Designing a minibinder against dCTP deaminase

The target is dCTP deaminase from a Planctomycetota bacterium: MILSKEQILEELESGRLLIDPFDPSLVGAASVDLTVSRYFRRLSLHGGPIDVRQEADYRDYSELVEVAEDGCIEVNPRETILGITREQVGLPDNLCGWFEGRSRFARLGLLVHISAGFMQPGTRNNQVLEISNMAPRPLRLFPGTPLCQFIFQRTAGNTRHQGRYTRQTIDDFRGTSAGPAKT

The starting binder: MSREEARRLFRALRELVKRLKGNPKAGRLERRYQRALRYFEENGFIDEYDMRKLRQFYEFLKYYLENQ

In silico complex, binder last:
Amino acid sequence: MILSKEQILEELESGRLLIDPFDPSLVGAASVDLTVSRYFRRLSLHGGPIDVRQEADYRDYSELVEVAEDGCIEVNPRETILGITREQVGLPDNLCGWFEGRSRFARLGLLVHISAGFMQPGTRNNQVLEISNMAPRPLRLFPGTPLCQFIFQRTAGNTRHQGRYTRQTIDDFRGTSAGPAKT
Amino acid sequence: MSREEARRLFRALRELVKRLKGNPKAGRLERRYQRALRYFEENGFIDEYDMRKLRQFYEFLKYYLENQ
Repeated sequence: MILSKEQILEELESGRLLIDPFDPSLVGAASVDLTVSRYFRRLSLHGGPIDVRQEADYRDYSELVEVAEDGCIEVNPRETILGITREQVGLPDNLCGWFEGRSRFARLGLLVHISAGFMQPGTRNNQVLEISNMAPRPLRLFPGTPLCQFIFQRTAGNTRHQGRYTRQTIDDFRGTSAGPAKT
Repeated sequence: MSREEARRLFRALRELVKRLKGNPKAGRLERRYQRALRYFEENGFIDEYDMRKLRQFYEFLKYYLENQ
């Protein structure tokens, strides 16, 4: 069952669900909006083909772009960049999650994920966004904008996922495939 | 996270928990605060994930008190 606002707040109250930083104004009827951070990655335009193999790491094929908190980044028509949410989301063993765009931004031609919008139970990470501009004009993204929404669903029973990105933080996103950035 | 940051957060939480007196959820929320504080006092540290949970608890308590 998809959690309504009351159920989301109950999971937050208990600490079973983590959203940090938590802004209660971002809790909707059956979702929570998540905000984009000031950290982005542009996909590399140089080099040969990328081998899509299991060991491939997006950080090897992209360049970090940090913008000021009061600045922005332009996404050119037909460009895909990566962003990462300010919020870390931690799911208990009986919740999975889905993130989607918001219609307000989608109608501008903005995509916030390509095909990997599912978050497994037990995941504790900041969400990487695959941001694509399908509009004919450049789009400007501003740190702090609630670009996507996150929907929570109870699993039948309990389970816990382990994977490469289950603990990925902003520092990992800022770093290389060898390790996180130090701050 | 430094121990000083954790201590500052627990002091801030204590002030919000005091304001819950008379509230229907006060007992449960105070018990959550006390369990977290006891863990910190007994172990001398809180890892990053637990610190995030405490920061969320602080923001939840603020929200809850504002909507009474």

All structures and outcomes here are computed, and none is measured in an experiment.

1. What happens when the binder takes Y to E at position 49 and Y to W at position 63? Prediction: affinity is lower than for the starting design, which remains the running best. Binder E49 gains a salt bridge to target R124 but loses tyrosine's contact with target L18, while W63 keeps the same partners, target L9 and P24. Lost packing may outweigh the new charge pair, though neither edit is isolated.

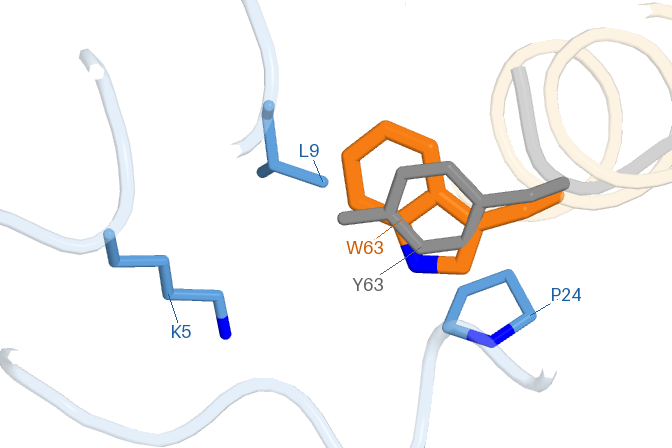
Y to W at position 63, with the old side chain gray, the new one orange, and target K5, L9 and P24 blue. Here and below, any dashes link polar atoms that lie close in one sampled model; a bond that most other predictions lack is treated as absent in the text.

2. How does R to F at position 28 fare? Prediction: the edit is computed to be unfavorable. The ring rests against target E13 and S14 but cannot replace arginine's salt bridge to E13, and binder Q56 loses a backbone hydrogen bond to target L12. This acidic spot seems to prefer positive charge.

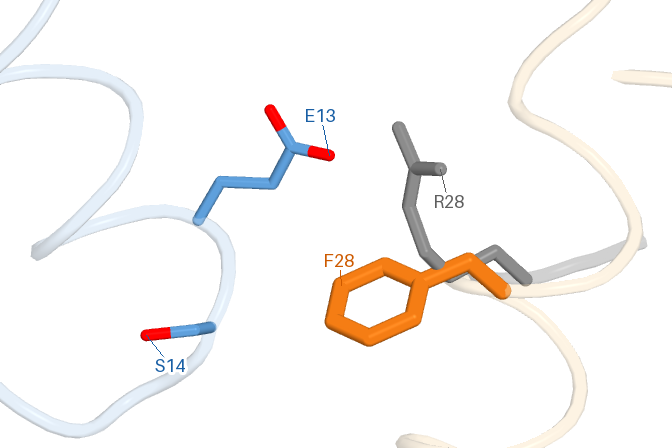
R to F at position 28, beside target E13 and S14.

3. What about R to K at position 28, E to L at position 59 and F to L at position 60? Prediction: affinity is higher, and this variant becomes the running best. Binder L60 reaches target L12, E13 and F22, where phenylalanine meets only E13, and binder L59 keeps the contact with F22. Binder K28 merely grazes target E10 and E13, so better nonpolar packing plausibly offsets its lost salt bridge.

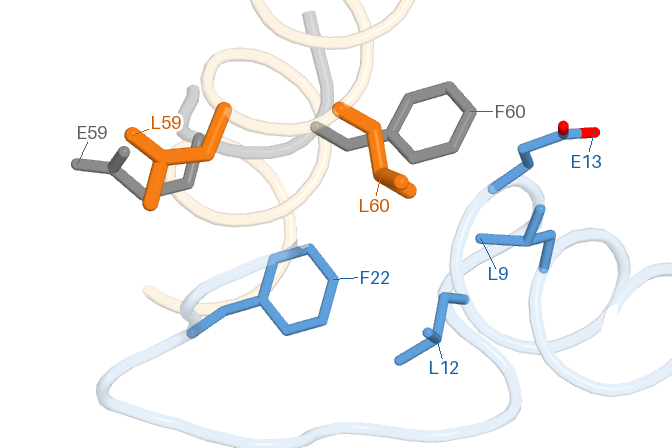
F to L at position 60 and E to L at position 59, near target L9, L12, E13 and F22.

4. What follows from K to E at position 25 with K to L at position 53? Prediction: affinity falls below that of the running best. Binder position 25 exchanges salt bridges to target E6 and E13 for a probably repulsive negative charge near E13. Binder L53 adds contact with target L18 but loses the hydrogen bond to the target's G15 backbone.

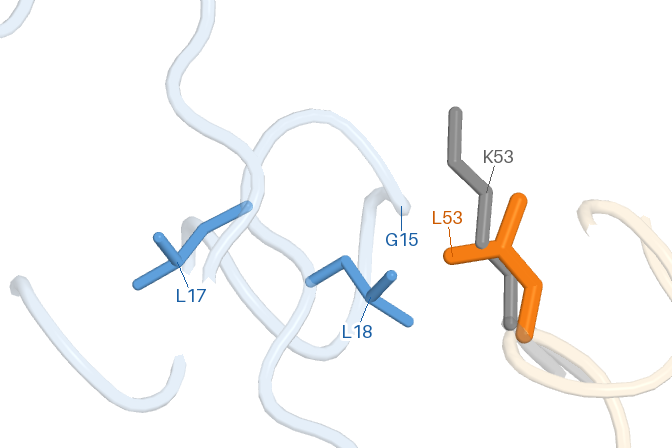
K to L at position 53, with target G15, L17 and L18.

5. Where do K to R at position 28, K to R at position 53 and Y to D at position 64 lead? Prediction: together they are computed to be unfavorable. Binder Y64 touches and hydrogen-bonds to target E13, whereas D64 brings a like charge close, a likely penalty. Binder R28 only brushes E13, and R53 lacks lysine's backbone bond to target G15.

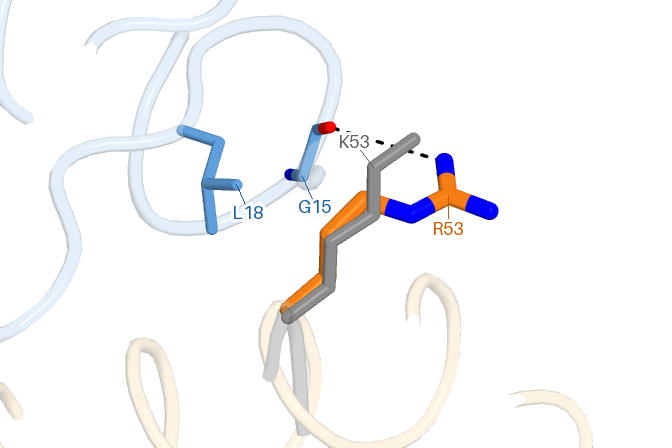
K to R at position 53, near target G15 and L18.

6. What does Q to R at position 56 do? Prediction: affinity is far lower. Binder Q56 hydrogen-bonds to the backbone of target L12, L17 and I19 while nestling against L12, L18 and F22. The variant cannot be placed reliably on the target, suggesting that a longer, charged side chain fits this site poorly.

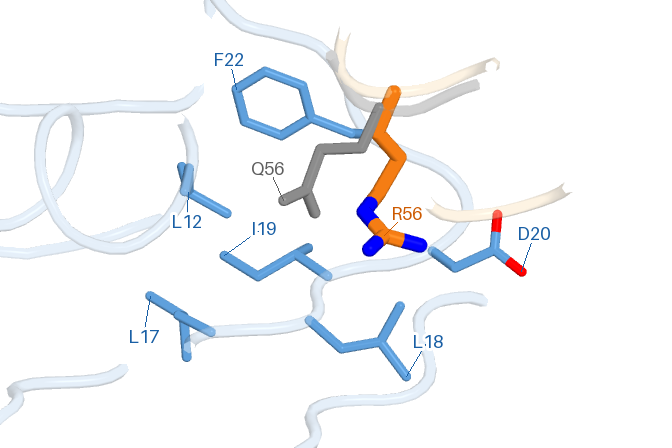
Q to R at position 56, among target L12, L17, L18, I19, D20 and F22.

7. Suppose the edits are R to Y at position 32, R to V at position 52 and Y to D at position 63? Prediction: the combination is computed to be strongly unfavorable. Binder position 32 loses its backbone bonds to target E13 and S14. Binder V52 still touches target D20 but gives up that salt bridge and the contacts with target L18 and Q88, while D63 stays against target P24. Losing either arginine could matter.

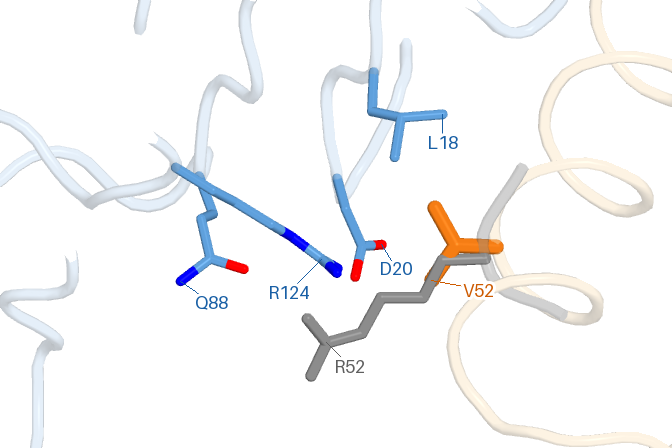
R to V at position 52, with target L18, D20, Q88 and R124.

8. How do Y to L at position 49 and Q to L at position 56 compare with the running best? Prediction: affinity is lower. Binder L49 keeps target R124 but loses target L18. Binder L56 lies against target L12, L18, I19 and F22, yet its side chain cannot hydrogen-bond. Packing alone appears not to replace glutamine's amide, though either edit may contribute.

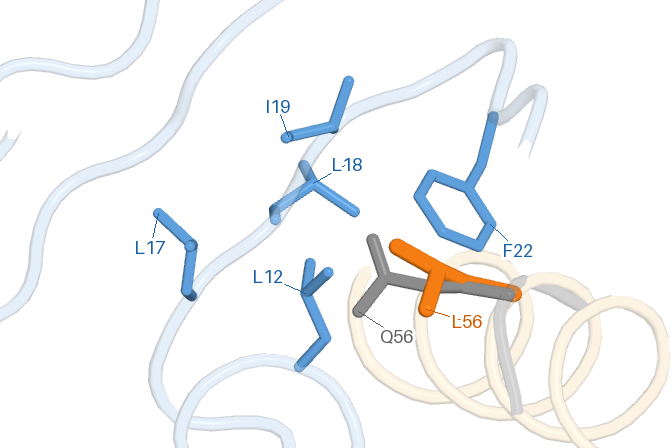
Q to L at position 56, among target L12, L17, L18, I19 and F22.

9. Does L to M at position 29 help or hurt? Prediction: it is computed to be unfavorable. Both side chains touch target E13, so that contact does not explain the result. Shifts elsewhere may, including the lost salt bridge between binder K25 and target E6.

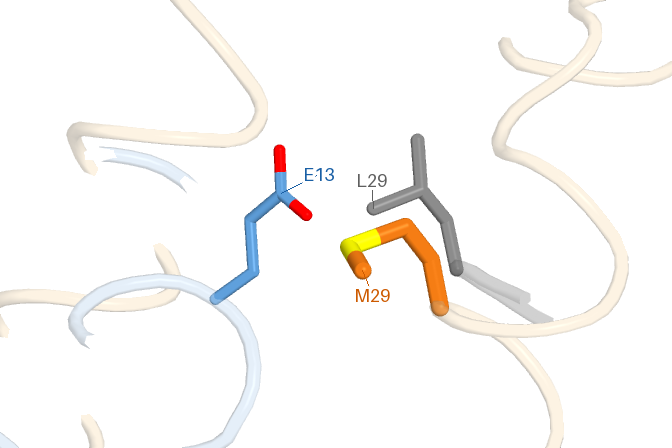
L to M at position 29, beside target E13.

10. What comes of Y to V at position 63 with Y to F at position 64? Prediction: affinity is much lower. Binder V63 still meets target P24, but F64, lacking the hydroxyl, neither bonds to target E13 nor stays against it. That hydroxyl probably matters, although shrinking position 63 could also be costly.

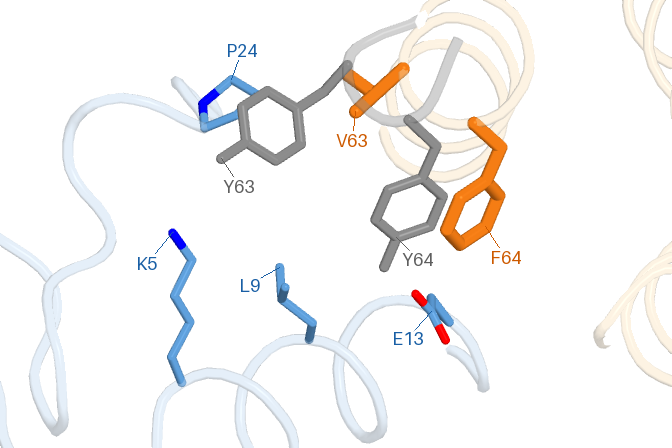
Y to V at position 63 and Y to F at position 64, near target K5, L9, E13 and P24.

11. And K to R at position 28 on its own? Prediction: the edit is computed to be favorable and joins the running best. Where lysine hardly reaches the target, arginine forms salt bridges to target E6 and E13 and lies along E10, although binder K25 lets go of E13. Arginine's broad charged group seems suited to this acidic cluster, so variant 5 probably suffers from its other edits.

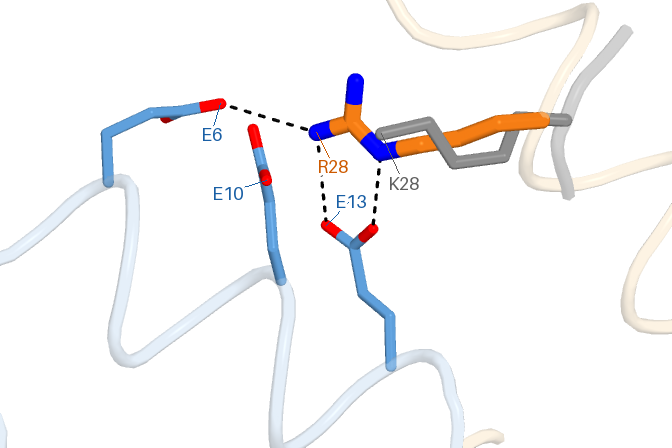
K to R at position 28, facing target E6, E10 and E13.

12. What is the effect of K to R at position 25 with D to E at position 50? Prediction: affinity is higher, and both edits enter the running best. Binder R25 pairs with target E6 just as lysine does, and position 50 has no lasting target contact either way. The contacts leave this gain unexplained.

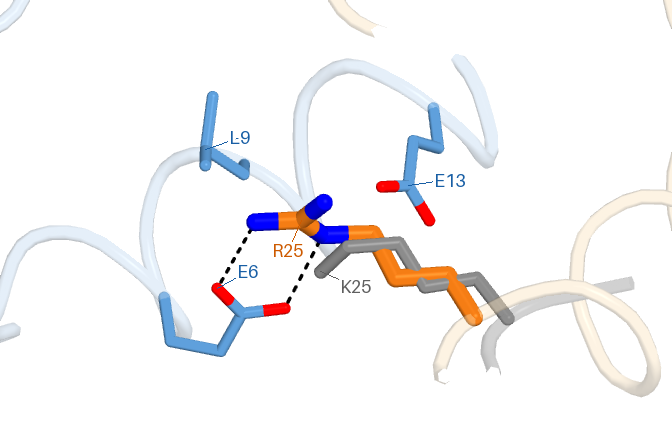
K to R at position 25, near target E6, L9 and E13.

13. How about K to R at position 53 with L to F at position 60? Prediction: the pair is computed to be highly unfavorable. Binder R53 keeps the backbone bond to target G15 but loses the packing there, and F60 trades target L12 for L9. Binder R25 and R28 both lose their salt bridges to target E6, perhaps because the bulkier residues shift the binder.

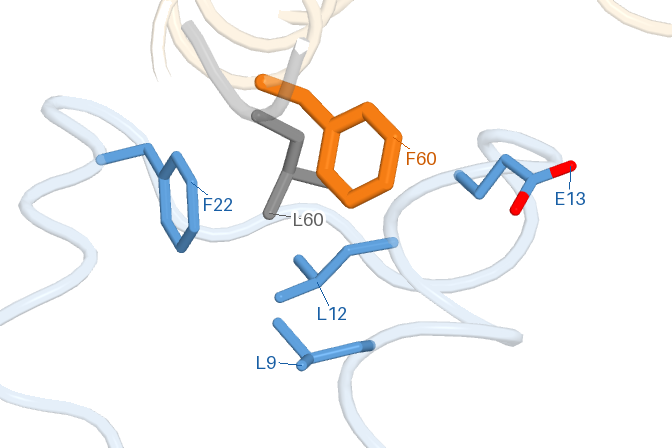
L to F at position 60, with target L9, L12, E13 and F22.

14. What if L to R at position 29 accompanies L to K at position 60? Prediction: affinity drops far below that of the running best. Both binder leucines touch target E13, and L60 also meets target L12 and F22. No dependable bound structure emerges for the variant. Burying charge against those nonpolar residues is one possible cause.

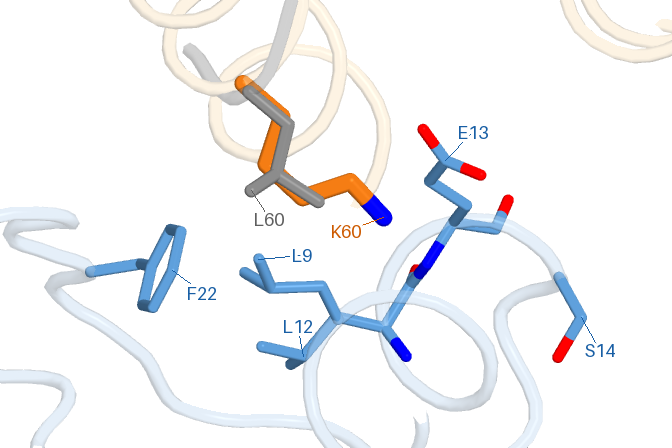
L to K at position 60, near target L9, L12, E13, S14 and F22.

15. What do R to M at position 32 and Y to R at position 63 bring? Prediction: affinity is far lower. In the running best, binder R32 bonds to the backbone of target E13 and S14, and Y63 rests on target P24. The variant's placement is uncertain, but methionine's side chain cannot donate those bonds, and losing the ring may add to the cost.

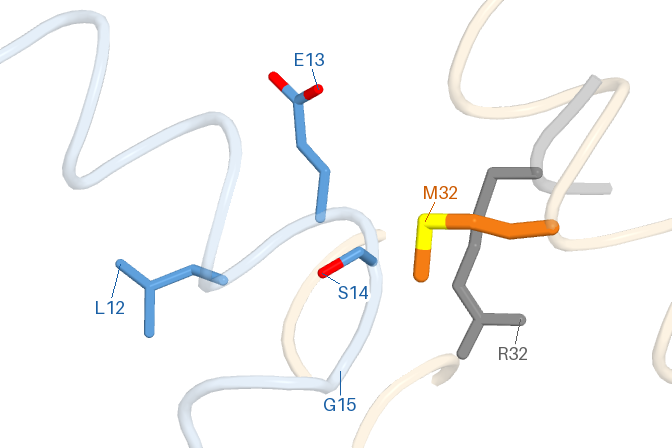
R to M at position 32, with the variant laid onto the earlier design's pose, near target L12, E13, S14 and G15.

The best design overall is variant 12, with predicted affinity far higher than the start: MSREEARRLFRALRELVKRLKGNPRAGRLERRYQRALRYFEENGFIDEYEMRKLRQFYLLLKYYLENQ

It carries K to R at position 25, D to E at position 50, E to L at position 59 and F to L at position 60, with position 28 back at arginine.

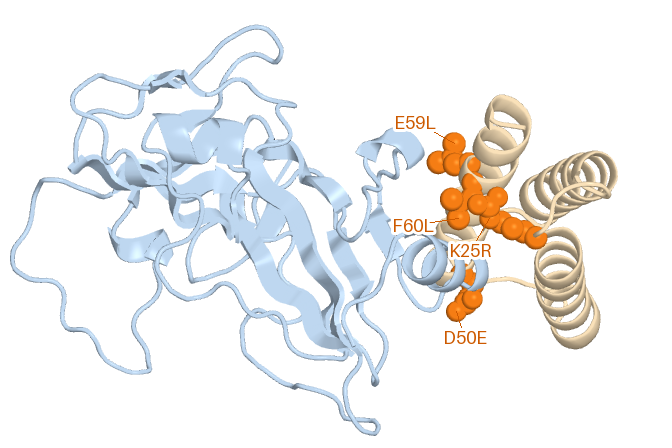
The final complex, with the target pale blue, the binder pale orange, and side chains that differ from the start as orange spheres.

So what does this target want? On the binder's second helix, the predictions favor arginines at positions 25 and 28 facing the acidic patch of target E6, E10 and E13. They also favor leucine at 29 against E13, and arginine at 32 bonding to the target backbone.

On the third helix, they favor glutamine at 56, whose amide can both donate and accept backbone hydrogen bonds, and leucines at 59 and 60 on the nonpolar patch around target F22. The favored design also keeps binder Y49 on target L18 and R124, R52 paired with target D20, K53 bonded to target G15, Y63 on target P24 and Y64 bonded to target E13. Only positions 28, 29 and 56 are edited alone, so the other preferences are less certain.

The predictions argue against acidic side chains near target E13, charge or extra bulk at binder position 60, and giving up the hydrogen bonds of binder positions 32, 56 and 64.